# Fitting a nanobody to an Acinetobacter alpha/beta hydrolase

An aspartate sits on a surface helix of this target, its charged side chain next to a run of small and hydrophobic residues. The protein is an alpha/beta hydrolase, possibly just one domain, from an unclassified Acinetobacter, and the binder is a 113-residue nanobody. Every structure here is computed, and every gain, loss or tie is an estimate rather than a measurement.

Target sequence: MPWIQKNAPAKVDSKKTVLLGSSLGGLSSAYLALENPNQISHVVPLSGSFWWQNAPTDLPNGMSKIIRDKTSQPKQHWFITANSYESSRNNNELSILETSPIVAADLKSKGHDVHYQSYIGGHSYAVWQVALQDALKHFFVHK

Starting nanobody: QVQLQESGGGLVQPGGSLRLSCAASGTGASFNYAGWYRQAPGKERELVASISSEGGTVYAESVEGRFTISRDNVKNTLYLQMNSLKPEDTAMYYCRDYRTRSWGQGTQVTVSS

Predicted complex (target, then binder):
Amino acid sequence: MPWIQKNAPAKVDSKKTVLLGSSLGGLSSAYLALENPNQISHVVPLSGSFWWQNAPTDLPNGMSKIIRDKTSQPKQHWFITANSYESSRNNNELSILETSPIVAADLKSKGHDVHYQSYIGGHSYAVWQVALQDALKHFFVHK
Amino acid sequence: QVQLQESGGGLVQPGGSLRLSCAASGTGASFNYAGWYRQAPGKERELVASISSEGGTVYAESVEGRFTISRDNVKNTLYLQMNSLKPEDTAMYYCRDYRTRSWGQGTQVTVSS
Repeated sequence: MPWIQKNAPAKVDSKKTVLLGSSLGGLSSAYLALENPNQISHVVPLSGSFWWQNAPTDLPNGMSKIIRDKTSQPKQHWFITANSYESSRNNNELSILETSPIVAADLKSKGHDVHYQSYIGGHSYAVWQVALQDALKHFFVHK
Repeated sequence: QVQLQESGGGLVQPGGSLRLSCAASGTGASFNYAGWYRQAPGKERELVASISSEGGTVYAESVEGRFTISRDNVKNTLYLQMNSLKPEDTAMYYCRDYRTRSWGQGTQVTVSS
């Protein structure tokens, strides 16, 4: 047994880098993950500010443009969340609750492994702590 | 301007099915980025399903496996197939065009024995 294990090809198990953030940090985490797909394998945008940033008139937000323009890239694993009281915006802007599932759908269409989940609550660390625990269990503690 | 009109709601028994439609009219109408939302009395409007321009879909956990969002851009129509309906699905259902940020006026779905 030791001889076989010693001469077997080593399995390189673990370039698992998780990037996470809330609100503007969620937006930044998504952007940085898409710009560094070989370095960042798992992404947790918590209530990401995806409503921020202009987009062409044919797209709902700037993140959708970034995702569309990525034509070939490594598969990443995403846990995207929004909270139930994050449903309002002034004027015609889309809310966090509206834009987060759009970004998730865009990422799915590009072949990413994407989980979207909403939570009851507001824009707060209390909800984000629960969501982060769920994300890490989802990624690393199966099923 | 794009106008949205939902239809297909009604009264149905638990376990039943309904198909909602949302027709878009106006210059350049299409459902490239769209969603269905619902609002029960006294509750916040919540996501039911969304669809992206390349066909990626996302569902609320409470409806995944039972509901299917789809579209026909020749007819400029968004659909929500709702199967295995439960009393908890009772709500006003709205379609949303994310590009124009338009809402429909809603169609009532009531699941009751």

Numbering runs sequentially along each chain, with no antibody scheme applied. That aspartate is target Asp106, and the binder's Tyr33 hydrogen-bonds to it. The binder's CDR2 lies along the same helix, while CDR3 reaches target Glu98 and the loops around Pro60 and Leu94. Each trial makes one substitution in the current lead, initially the starting nanobody.

## 1. Ser52→Asp

Binder Ser52, in CDR2, rests against Ala105 and Asp106 on the target helix. Swap in Asp and the nanobody ends up a far weaker binder in the prediction. No reliable bound arrangement emerges. A larger, negatively charged side chain beside Asp106 could plausibly suffer both crowding and repulsion.

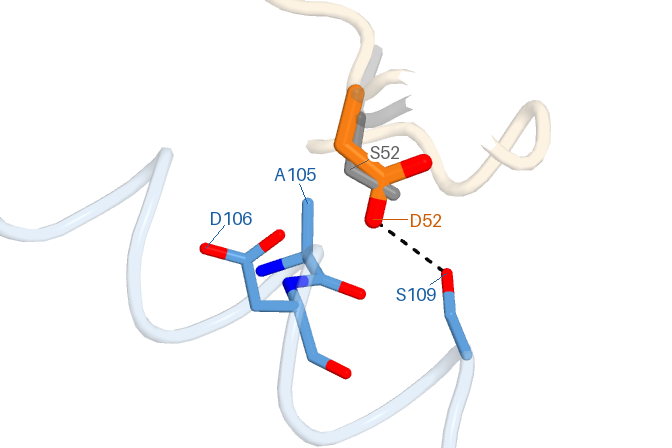
Ser52→Asp near target Ala105, Asp106 and Ser109, with the old side chain gray, the new one orange and target residues blue. Each close-up shows one of several predicted models, with close polar atoms joined by dashes; the text follows the consensus of the predictions, so the two can differ.

## 2. Ser30→Gly

Binder Ser30, in CDR1, makes no consistent contact with the target. With Gly here, the modelled interface becomes neither stronger nor weaker. Gly30 also stays clear of the target, and although binder Arg101 loses its hydrogen bond to the target Pro60 backbone, there is no apparent net cost. The current lead keeps Ser.

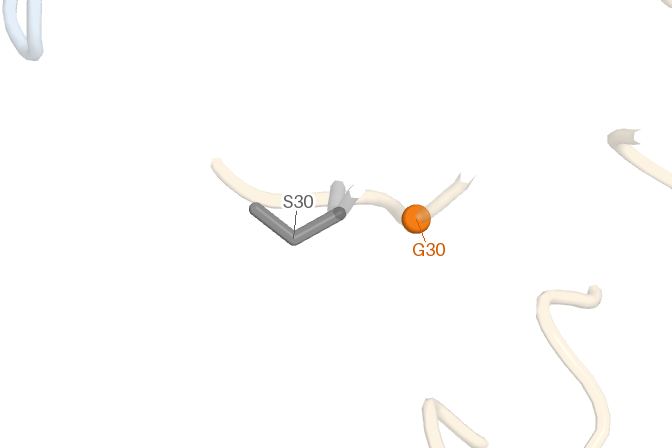
Ser30→Gly, with no target residue near enough to show.

## 3. Ser52→Tyr

This substitution puts an aromatic ring where the binder's serine meets target Ala105 and Asp106. By the calculation, it appears to compromise binding, and the complex cannot be placed with confidence. Tyrosine is uncharged, so size now looks like the problem it shares with Asp.

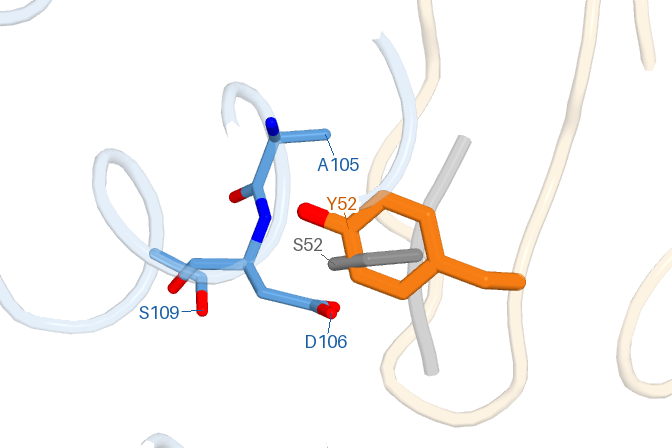
Ser52→Tyr beside target Ala105, Asp106 and Ser109.

## 4. Phe31→Leu

Binder Phe31 is another CDR1 residue without a lasting target contact. The Leu variant is predicted to bind more tightly and becomes the current lead. Leu31 gains no contact, and the hydrogen bond from binder Arg101 to the target Pro60 backbone drops out, so the contacts don't explain the gain. Perhaps the smaller side chain lets CDR1 settle better.

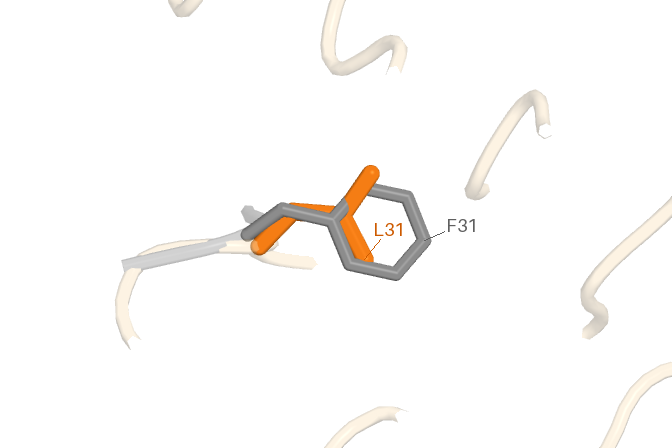
Phe31→Leu, with no target residue in drawing range.

## 5. Arg96→Glu

Binder Arg96, in CDR3, forms a salt bridge with target Glu98, and this substitution reverses its charge. Against the current lead, Glu likely ties on predicted binding. It lies against the like-charged Glu98 but finds a new salt bridge with target Arg89, which may offset the penalty. The target offers partners of both signs here. Arg96 stays.

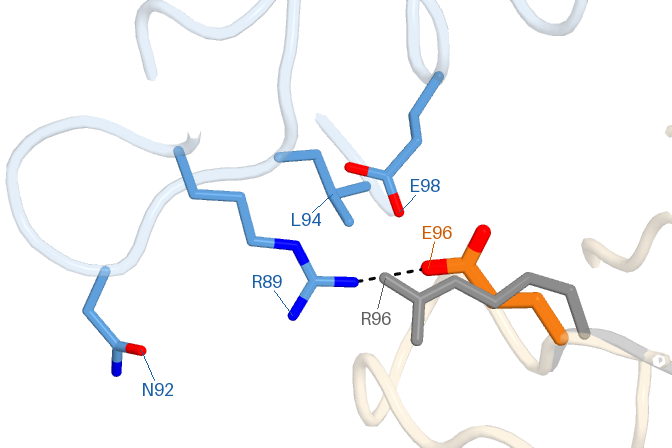
Arg96→Glu among target Arg89, Asn92, Leu94 and Glu98.

## 6. Arg96→Asn

Here a short, neutral amide replaces the binder arginine that pairs with target Glu98. With Asn swapped in, the nanobody ends up a weaker predicted binder.

Asn96 only grazes target Leu94. Binder Ser50 gains a hydrogen bond to the target Pro101 backbone, but binder Val58 leaves Pro101 and binder Arg101 loses its bond to the target Asn92 backbone. Since Arg and Glu perform alike, the likely requirement is a charged side chain that can reach a partner.

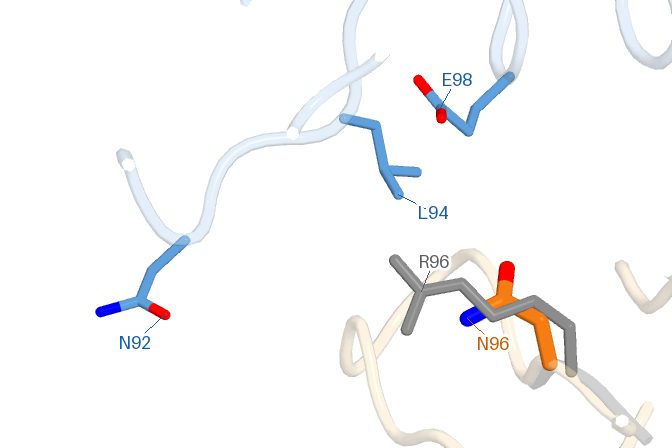
Arg96→Asn with target Asn92, Leu94 and Glu98.

## 7. Glu54→Gly

In the current lead, CDR2 residue Glu54 makes a salt bridge with target Lys110. With Gly in its place, the computed interface becomes stronger, and the substitution is carried forward alongside Leu31.

The salt bridge is gone, and Gly54 merely brushes target Ser109. Exposed ion pairs are often worth little because water competes for both charges. Glycine also permits backbone angles that other residues resist, which may ease the CDR2 turn.

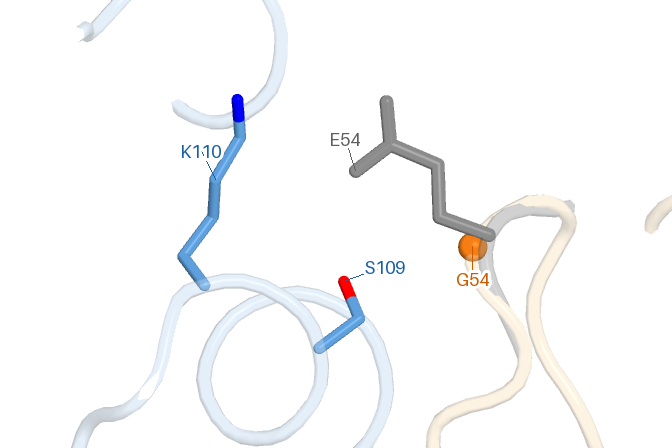
Glu54→Gly near target Ser109 and Lys110.

## 8. Gly56→Pro

Binder Gly56, also in CDR2, makes light contact with target Ala105, Lys108 and Ser109. In the modelling, Pro appears to compromise binding severely, and no dependable pose is found. Proline adds bulk and restricts the backbone, either of which could upset a loop running this close to the helix.

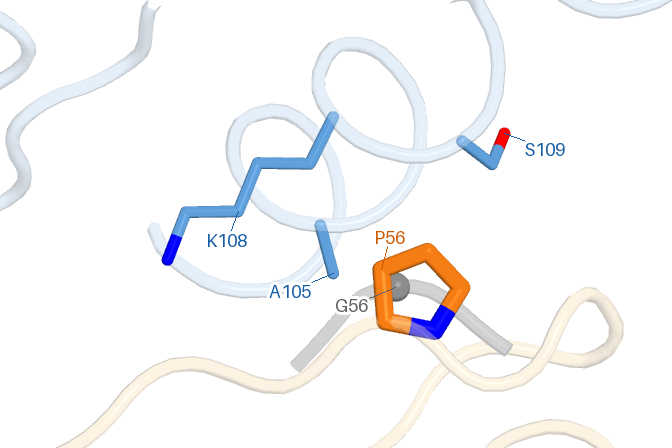
Gly56→Pro next to target Ala105, Lys108 and Ser109.

## 9. Tyr98→Trp

Binder Tyr98, in CDR3, sits against the hydrophobic target residues Leu94 and Ile102. The Trp variant is expected to bind more loosely than the current lead.

The larger ring trades those partners for target Asp58, Leu59 and Pro60. Binder Val58, Arg99 and Arg101 lose packing against target Pro101, Asp58 and Leu94 respectively, while framework Glu44 and Leu47 pick up target Tyr85 and Tyr116. Trp seems to fit the original spot poorly and to displace its neighbors.

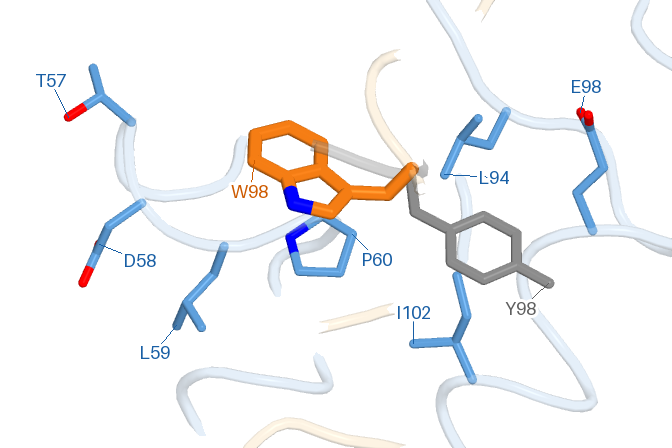
Tyr98→Trp among target Thr57, Asp58, Leu59, Pro60, Leu94, Glu98 and Ile102.

## 10. Val58→Ile

Binder Val58, in CDR2, covers a patch formed by target Pro101, Ala104, Ala105 and Tyr116. Ile likely ties with the current lead in predicted binding. It keeps the alanines and the tyrosine but lets go of Pro101. The patch seems to accept either branched hydrophobic side chain without rewarding the extra carbon, and Val stays.

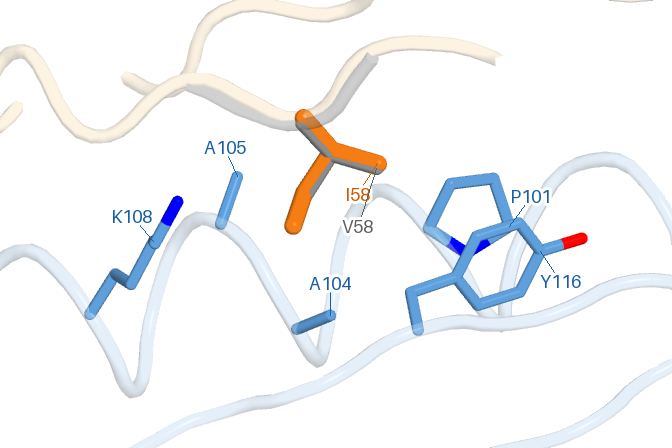
Val58→Ile against target Pro101, Ala104, Ala105, Lys108 and Tyr116.

## 11. Arg96→Asn

This substitution is tried again now that the binder carries Gly54, with Arg96 still paired to target Glu98. Put Asn in and the modelled binder once more ends up weaker.

As before, Asn96 hardly reaches target Leu94. This time binder Tyr33 loses its hydrogen bond to target Asp106, while framework Tyr37 bonds to the target Glu98 backbone and framework Glu44 and Leu47 meet target Tyr85 and Tyr116. The side effects differ between the two trials, leaving the missing salt bridge as the likeliest common cause.

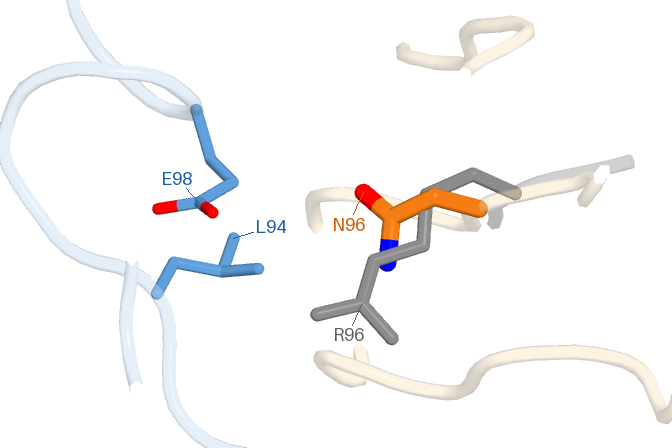
Arg96→Asn beside target Leu94 and Glu98.

## 12. Tyr98→Glu

A carboxylate replaces the binder ring that lies on target Leu94 and Ile102. Under this substitution, the predicted interface becomes far weaker. Glu98 of the binder retains Ile102 but loses Leu94. It probably pays for putting a charge against a greasy surface, close to the target's own Glu98. Together with the Trp result, this suggests that both ring size and hydrophobic character matter.

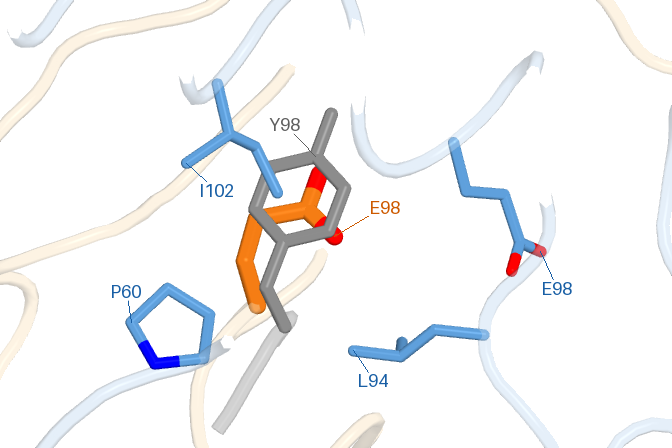
Tyr98→Glu with target Pro60, Leu94, Glu98 and Ile102.

## 13. Gly56→Val

Valine adds a branched side chain where the binder's glycine skims target Ala105, Lys108 and Ser109. The calculation points to badly compromised binding, with no trustworthy placement of the nanobody. Since Val fares like Pro, the trouble is probably not peculiar to proline's ring. The position may lack room for a side chain or need glycine's backbone freedom.

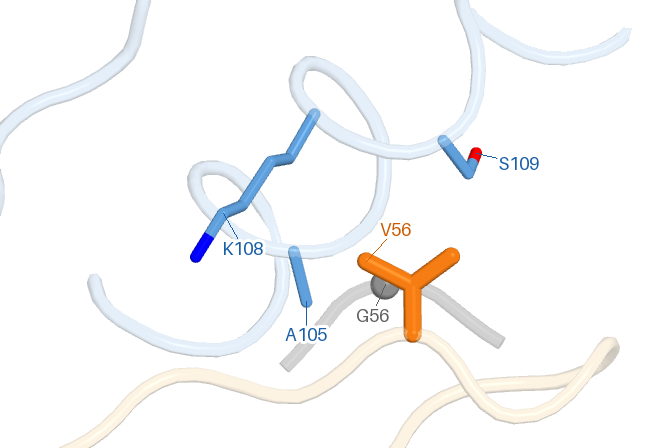
Gly56→Val next to target Ala105, Lys108 and Ser109.

## 14. Tyr33→Phe

Binder Tyr33, in CDR1, lies against target Leu59, Pro60, Ile102 and Asp106, and hydrogen-bonds to that aspartate. Phe removes only the hydroxyl, and the variant is predicted to be a looser binder.

The ring keeps its hydrophobic partners but loses Asp106 entirely. Binder Glu44, Leu47 and Ser50 gain contacts with target Tyr85, Tyr116 and the Pro101 backbone, apparently without compensating. The hydroxyl's bond to Asp106 therefore looks valuable.

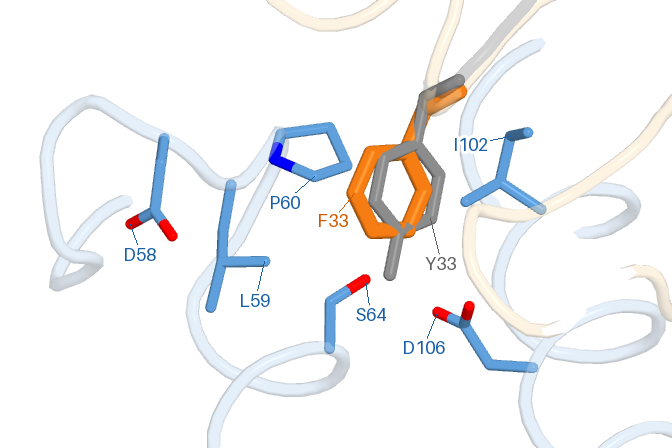
Tyr33→Phe among target Asp58, Leu59, Pro60, Ser64, Ile102 and Asp106.

## 15. Gly54→Ser

Binder Gly54, introduced in trial 7, has only a glancing contact with target Ser109. Against the current lead, Ser likely loses on predicted binding, and by a wide margin. It grazes Ser109 just as Gly does, so the contacts offer no explanation. That both Glu and Ser trail Gly hints at a backbone preference in this turn.

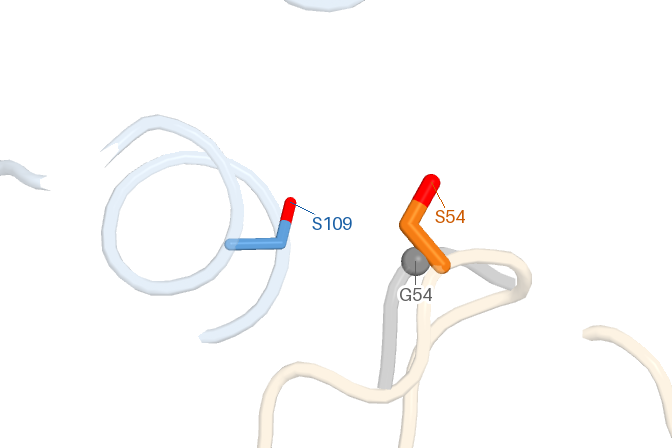
Gly54→Ser near target Ser109.

## 16. Ser52→Asn

This trial puts a neutral amide on the binder where serine meets target Ala105 and Asp106. Swap in Asn and the result is a much weaker computed binder.

Yet Asn52 packs against Ala105 and hydrogen-bonds to its backbone, to Asp106 and to target Ser109. The binder's Gly56 backbone also bonds to Ser109, and framework Glu44 and Leu47 reach target Tyr85 and Tyr116. The only listed loss is binder Tyr33's packing on Asp106, which hardly accounts for such a drop. Asp, Tyr and Asn are all larger than Ser, so crowding is the simplest inference.

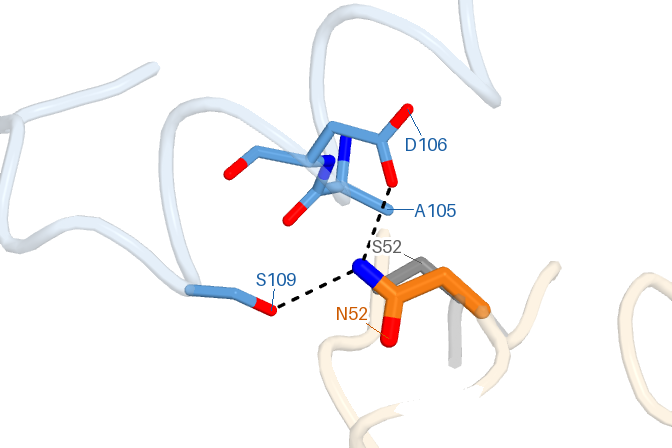
Ser52→Asn beside target Ala105, Asp106 and Ser109.

## 17. Ala34→Gly

Binder Ala34 follows Tyr33 in CDR1 and has no persistent target contact. With Gly here, the interface is predicted to become stronger, and this variant takes over as the current lead. Gly34 makes no steady contact either, so any benefit is presumably indirect. Removing the methyl group might let the neighboring Tyr33 seat more comfortably.

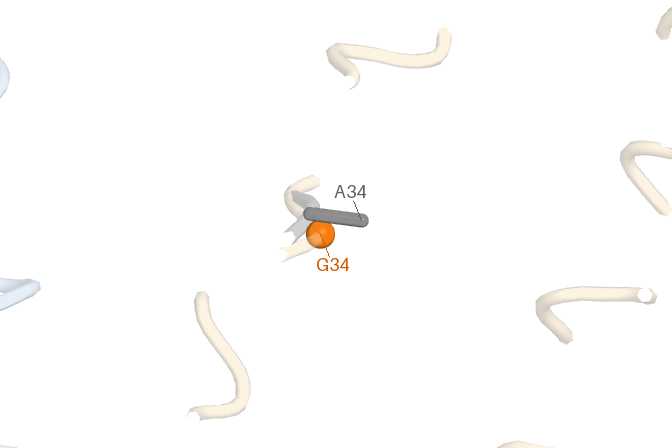
Ala34→Gly, with no target residue close enough to appear.

## The resulting design

The best design combines Phe31→Leu, Glu54→Gly and Ala34→Gly. It is predicted to bind far better than the starting nanobody, with a confidently modelled interface.

Final nanobody: QVQLQESGGGLVQPGGSLRLSCAASGTGASLNYGGWYRQAPGKERELVASISSGGGTVYAESVEGRFTISRDNVKNTLYLQMNSLKPEDTAMYYCRDYRTRSWGQGTQVTVSS

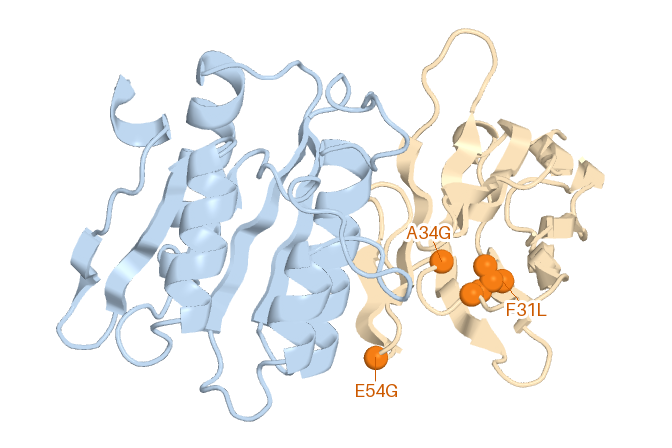
The final complex, with the target pale blue, the binder pale orange and the side chains that differ from the start as orange spheres.

## What this target wants from a binder

The predictions favor keeping the binder's central contacts: Tyr33 with its ring on target Leu59, Pro60 and Ile102 and its hydroxyl on Asp106, and Tyr98 on target Leu94 and Ile102. Binder position 96 does best with a charged residue, either Arg for target Glu98 or Glu for target Arg89. Val or Ile at binder position 58 suits the patch around target Ala104, Ala105 and Tyr116.

Along the target helix, the models favor a compact CDR2, with Ser52, Gly54 and Gly56. In the final model Ser52 hydrogen-bonds to the target Ala105 backbone. Binder Leu47, Thr57, Arg99 and Arg101 complete the interface, meeting target Pro101, Lys108, Asp58 and the loops bearing Pro60 and Asn92 respectively, though none is varied here.

The predictions argue against enlarging binder positions 52, 54 or 56, against Phe at 33 or Asn at 96, and against Trp or Glu at 98. Extra hydrogen bonds alone do not ensure a better predicted binder. Every retained substitution shrinks a side chain at or beyond the edge of the interface, which suggests that this site rewards loops free to settle around the existing contacts.